# Helix packing between a minibinder and a Hypoxylon DUF1772 protein

The target was a DUF1772 domain-containing protein from an unclassified Hypoxylon.

Target sequence: MSTHAPTPVPSTLRAVQATSIALLTTTAGLSASTSIFVVPRLMELQPRTLTSQFVRAIQSAHRLLVVPLVLPGFLNAYLAYRLPAKARLYALAAVLTFSNLPWTRAVMMPLNRKMERLNADPDGSENAHEVADKWATRNLYRGVVTFVAGCIGLYAALT

Starting minibinder, 64 residues: NDDGDGDGDDDEFYRFMDKLVVIGINMMPIIGAALYKKANPDYADEAEAIIQAAIAGIIEAINS

Modelled complex:
Amino acid sequence: MSTHAPTPVPSTLRAVQATSIALLTTTAGLSASTSIFVVPRLMELQPRTLTSQFVRAIQSAHRLLVVPLVLPGFLNAYLAYRLPAKARLYALAAVLTFSNLPWTRAVMMPLNRKMERLNADPDGSENAHEVADKWATRNLYRGVVTFVAGCIGLYAALT
Amino acid sequence: NDDGDGDGDDDEFYRFMDKLVVIGINMMPIIGAALYKKANPDYADEAEAIIQAAIAGIIEAINS
């Protein structure tokens, strides 16, 4: 029967774990809240007001919610390298975190551009409420994946 | 250093975002190949080739 008792995790790596978990869970909550709370309130507005407020509120939030995910992606990749007993968990957390970037480019930005076009041409043929609803639904991928990545990092740190 | 100073720099932000997408796309195979390399030492050269190609893709995006 082999024993497998790794040394205690150094305090610097504990700080990296805590930072990554805090960034992922906070960003996940903020991202999910745009879909659950913010967009539904915007959808109570008339289409012209919906499009202008969506562009002002959601487009600016885009920078605050997506760009900071690069750091915990790299932090989890670093933890996978430094903590080989948990490498698969941290690698999965890193991949899930980084997957937000292609999702944003391929799925979210086309909807953002549709809202920008509707804001610029209020007589357009597309329904602003339908675009906002699609946005809120598809943004839930980013909230869920980011939360799951944070939970994986937490599980890896606690076990 | 694309810090987004001033009004009307949305085009610079979108270029920066495209670079981040390339980083994200290439980091996923780097992570996967690094794990594969550790688990399969006999294939370390192939795994390292994947890592180096993905690093080159990141460097190209940063410098573009």

The site was a largely helical, nonpolar surface, with the target's F74 and F98 near its middle and R63, R88 and R105 supplying positive charge. The binder laid its first helix along it. All structures and binding outcomes described here were computational predictions, and none was measured.

Each variant carried one mutation in that binder helix and was compared with the template, the best design up to that point.

## Nonpolar contacts and salt bridges

I31S replaced an isoleucine that nestled among the target's A77, A91, V95 and F98. The variant ranked far lower than the starting template, and no reliable complex was predicted. Serine was probably too small and polar for this hydrophobic hollow.

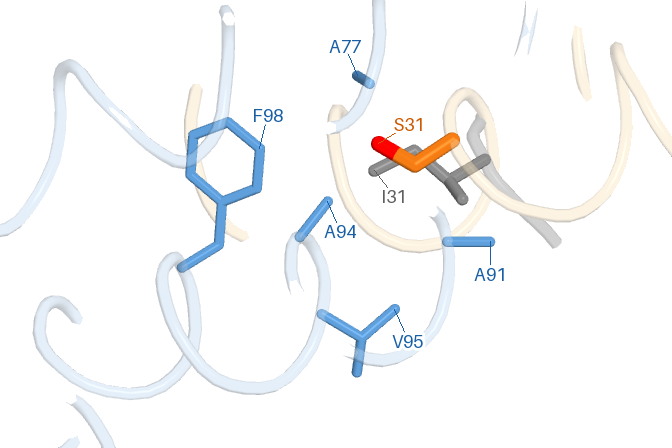
I31S, with the old side chain in gray, the new one in orange and target residues A77, A91, A94, V95 and F98 in blue. Dashes in these pictures mark polar contacts in a single prediction; the text goes by what most predictions agree on, which may be fewer bonds.

M27L altered a methionine lying against the target's F74 and F98. It was expected to reduce affinity sharply, and the binder's placement became uncertain. Leucine is also nonpolar, so its shorter, branched shape was the likely difficulty.

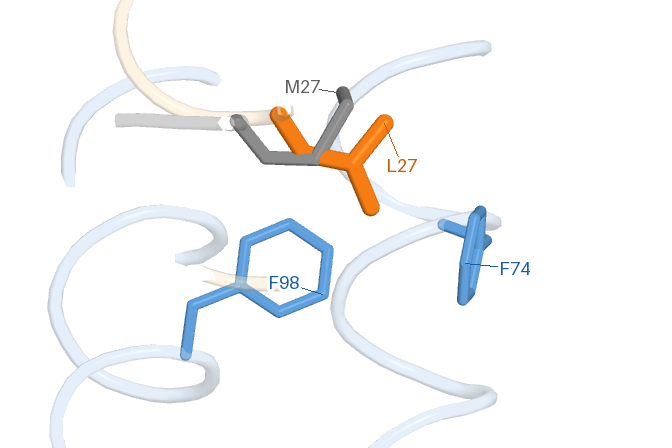
M27L beside target residues F74 and F98.

The binder's D10 formed a salt bridge with target R63. With D10L the design ranked much lower and lacked a dependable binding mode, suggesting that the arginine needed a polar partner here.

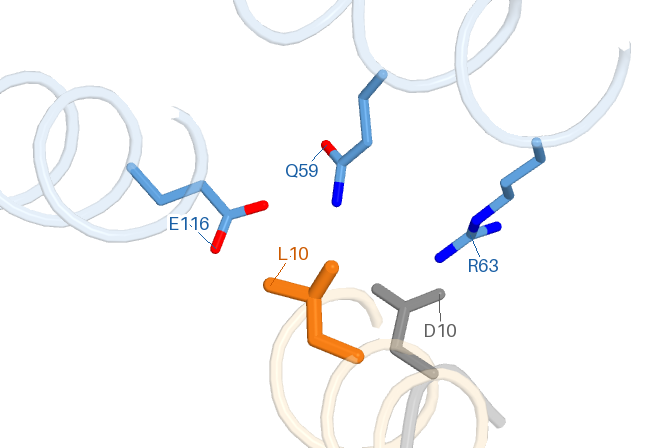
D10L with the target's Q59, R63 and E116.

L35D put a carboxylate where leucine had rested on target R88 and A91. A large reduction in affinity was predicted, with no trustworthy pose. Although aspartate can pair with arginine, this spot may have depended on nonpolar contact with the alanine and the arginine's hydrocarbon stem.

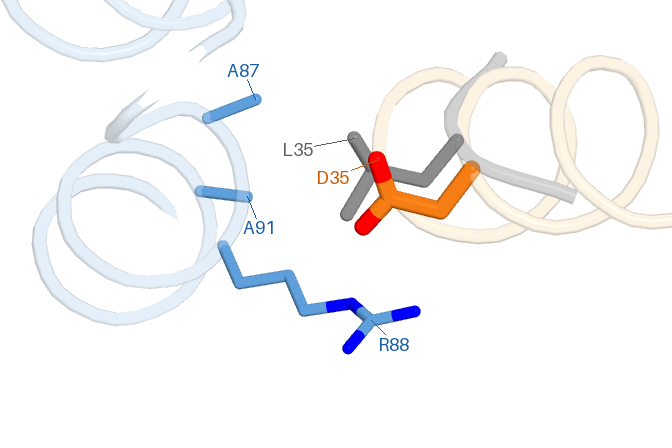
L35D, laid onto the template's pose, with target A87, R88 and A91.

D18Q exchanged the aspartate that paired with target R105 for a neutral amide. This variant ranked far lower and could not be placed with confidence. Glutamine's capacity for hydrogen bonding was apparently no substitute for the salt bridge.

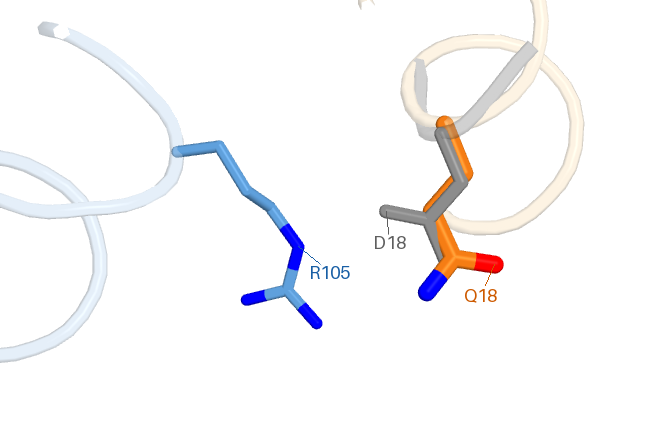
D18Q, superimposed on the template's pose, beside target R105.

M27Q returned to the methionine on target F74 and F98. Affinity was expected to be greatly reduced, and no convincing complex emerged. Glutamine has roughly methionine's reach, so its polarity probably suited the aromatic rings poorly.

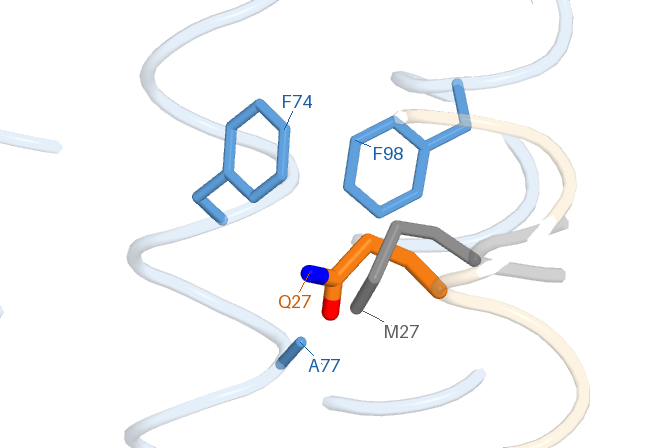
M27Q among target residues F74, A77 and F98.

M17K substituted lysine for a methionine touching the target's V66 and T104. It ranked much lower, leaving the binding geometry unresolved. A plausible cause was the cost of partly burying a positive charge, especially near target R105.

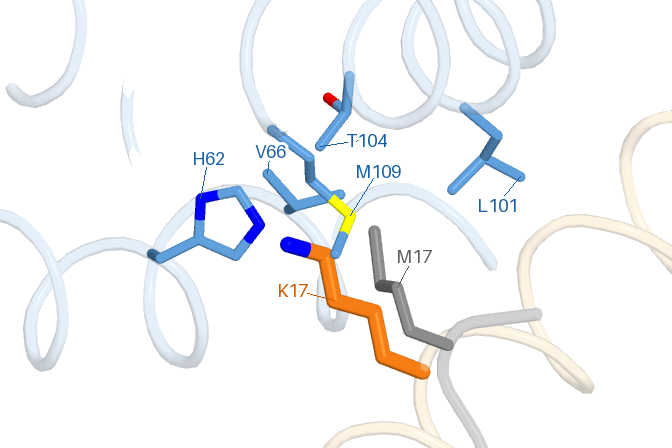
M17K, laid onto the template's pose, with target H62, V66, L101, T104 and M109.

G24L added a side chain where glycine had only grazed target F98 and L101. The mutation was expected to reduce affinity severely, and gave no credible pose. Glycine lets helices approach closely, and leucine may have wedged them apart.

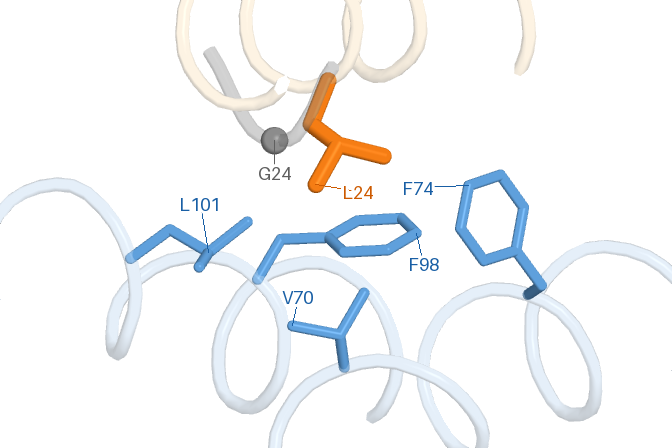
G24L facing the target's V70, F74, F98 and L101.

## The alanine-rich end of the site

L35M replaced the leucine on target R88 and A91 with a longer, unbranched side chain. The variant ranked higher and became the template. Methionine kept those contacts and also reached target A87, probably extending the nonpolar packing that aspartate could not provide.

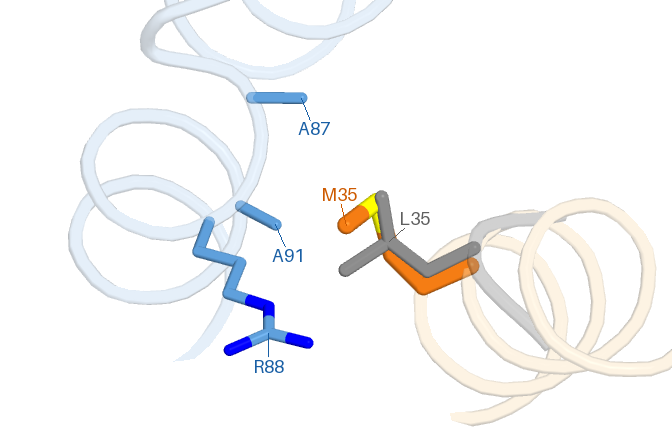
L35M against target residues A87, R88 and A91.

On the L35M template, K38I changed a lysine that had no persistent contact with the target. It ranked far lower, without a reliable pose. The contacts did not explain this result.

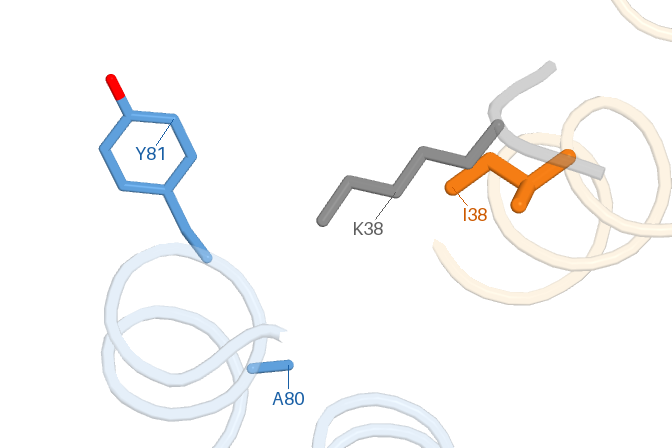
K38I near the target's A80 and Y81.

I31T revisited the isoleucine, which in this template touched target A77, A91, A94, V95 and F98. Predicted affinity was strongly reduced, and the binder's position was left in doubt. Threonine retains the branching, but its smaller size and hydroxyl presumably posed the same problem as serine.

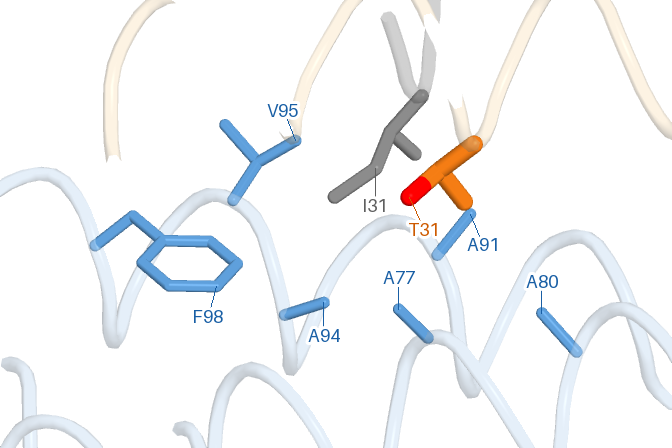
I31T with target A77, A80, A91, A94, V95 and F98.

I31M offered the same hollow a flexible, nonpolar side chain in place of isoleucine. It too ranked far lower and yielded no dependable complex. Together, the serine, threonine and methionine variants suggested that isoleucine's shape mattered as well as its hydrophobicity.

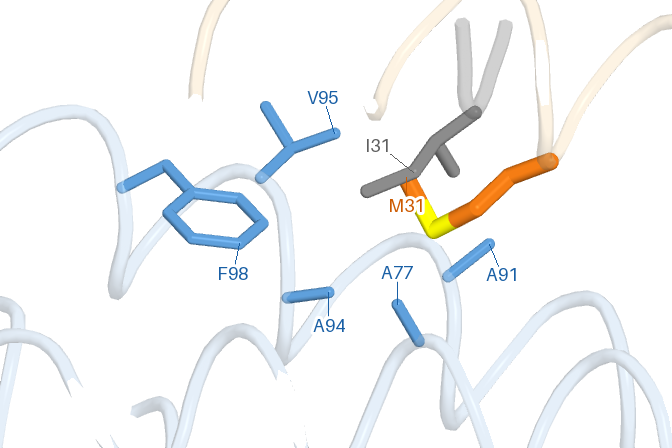
I31M among the target's A77, A91, A94, V95 and F98.

## Along the target from V95 to M109

V21I added a carbon to the valine resting on target L101 and R105. Expected affinity was essentially unchanged, and the template kept valine. Isoleucine met the same residues, so its extra bulk seemed to be tolerated without benefit.

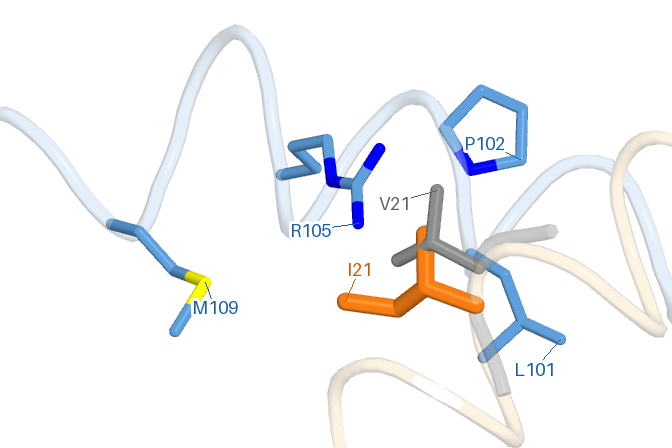
V21I beside target residues L101, P102, R105 and M109.

M17F introduced an aromatic ring at a methionine that, in this template, leaned on target V66. The mutation was expected to enhance affinity and was carried forward with L35M. Phenylalanine retained V66 and added the target's T104 and M109. Its broad, uncharged face probably filled this patch better than methionine, without the burial penalty of lysine.

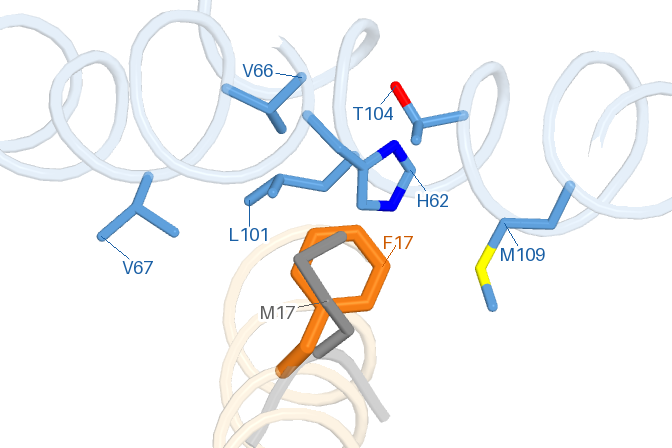
M17F with the target's H62, V66, V67, L101, T104 and M109.

M28F made the same exchange at the methionine covering target V95, F98 and S99. This variant ranked lower and was set aside. The ring found no new partners, although elsewhere binder Y14 gained a hydrogen bond to target E116 and binder F17 reached target L101 and R105. The contacts therefore did not account for the decline; perhaps a rigid ring fitted less comfortably.

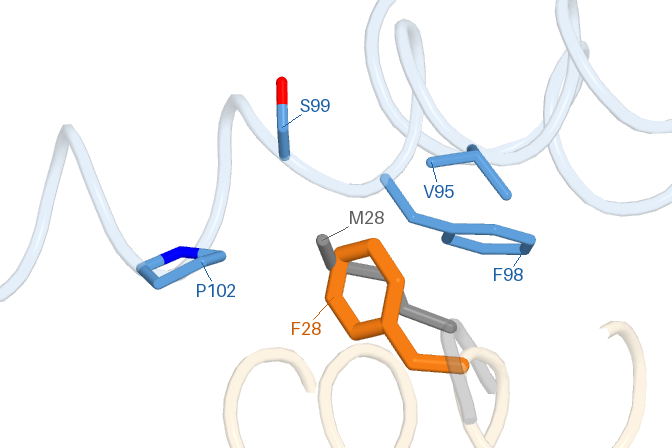
M28F against target V95, F98, S99 and P102.

## The binder helix and its seating on the target

P29I replaced a proline within the binder helix that made no lasting contact with the target. The variant ranked higher, and the mutation joined M17F/L35M in the template. Isoleucine had no steady target partner either, but binder Y14 gained a hydrogen bond to target E116 and binder F17 met target L101, while binder I31 lost target A94. Proline cannot donate a backbone hydrogen bond, so the benefit may have come from a more regular helix.

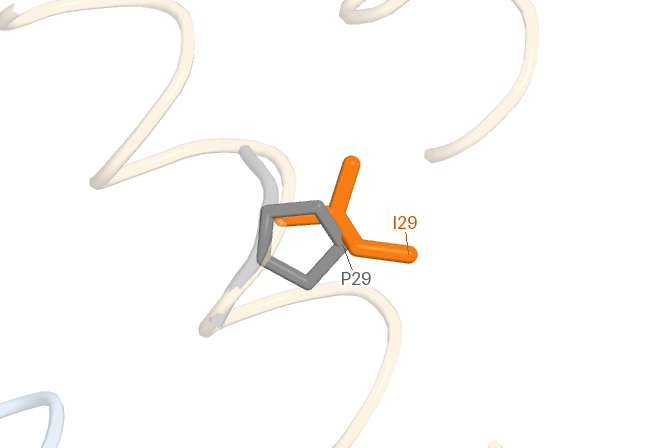
P29I, with no target residue close enough to be drawn.

D10H placed histidine at the aspartate bridged to target R63. The variant ranked about level with the template, which retained aspartate. A hydrogen bond to R63 replaced the salt bridge. Read alongside D10L, this implied that a polar partner could suffice without a negative charge.

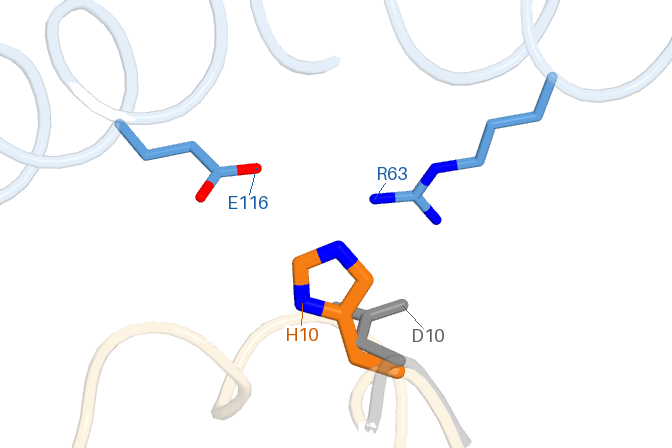
D10H with target residues R63 and E116.

M27Y brought tyrosine to the methionine's position on target F74 and F98. It was expected to reduce affinity greatly and was not adopted. Tyrosine hydrogen-bonded to the backbone of target F74 and lay against F74 and A77, but lost F98, and the binder shifted. Binder D10 came close to the like-charged target E116, which lost its hydrogen bond to binder Y14. The binder's F13 and L20 both left target V67, with F13 picking up target V66 and M109. The bulky ring apparently made its local contacts at the expense of the wider fit.

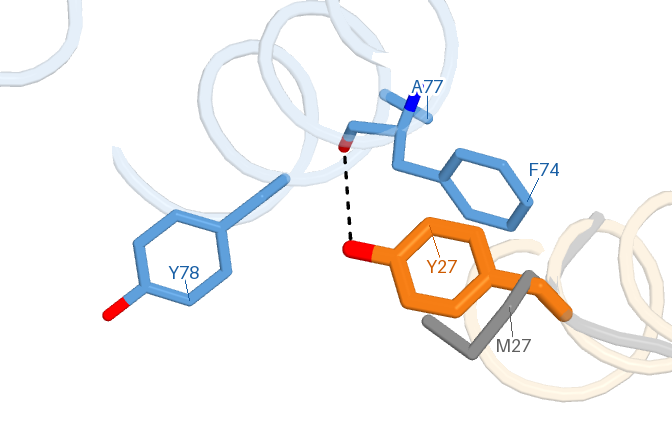
M27Y, with the old binder laid onto the new pose, beside target F74, A77 and Y78.

## The interface as a whole

The best design was M17F/P29I/L35M. It ranked far higher than the starting binder, and its interface was predicted with confidence.

Final sequence: NDDGDGDGDDDEFYRFFDKLVVIGINMMIIIGAAMYKKANPDYADEAEAIIQAAIAGIIEAINS

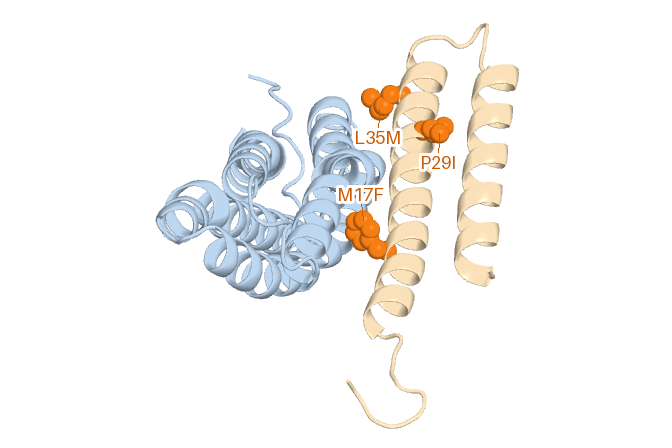
The final complex, with the target in pale blue, the binder in pale orange and the M17F/P29I/L35M side chains as orange spheres.

For this target, the predictions favored a helix with a closely fitted nonpolar face: an aromatic ring at binder position 17, flexible methionines at 27, 28 and 35, isoleucine at 31, and valine or isoleucine at 21. The binder's F13, Y14, L20, I23 and I25 completed that face but were never varied. Among polar contacts, the predictions favored aspartate at 18 for target R105, and aspartate or histidine at 10 for target R63. Away from direct contact, they preferred isoleucine to proline at 29 and lysine to isoleucine at 38.

The changes to avoid, by the same predictions, were polar or charged side chains at 17, 27, 31 and 35, bulk in place of the binder's G24, aromatic rings at 27 and 28, and loss of the partners for target R63 and R105. At 27 and 31 even conservative nonpolar replacements were strongly disfavored, so shape appeared to matter there as much as hydrophobicity.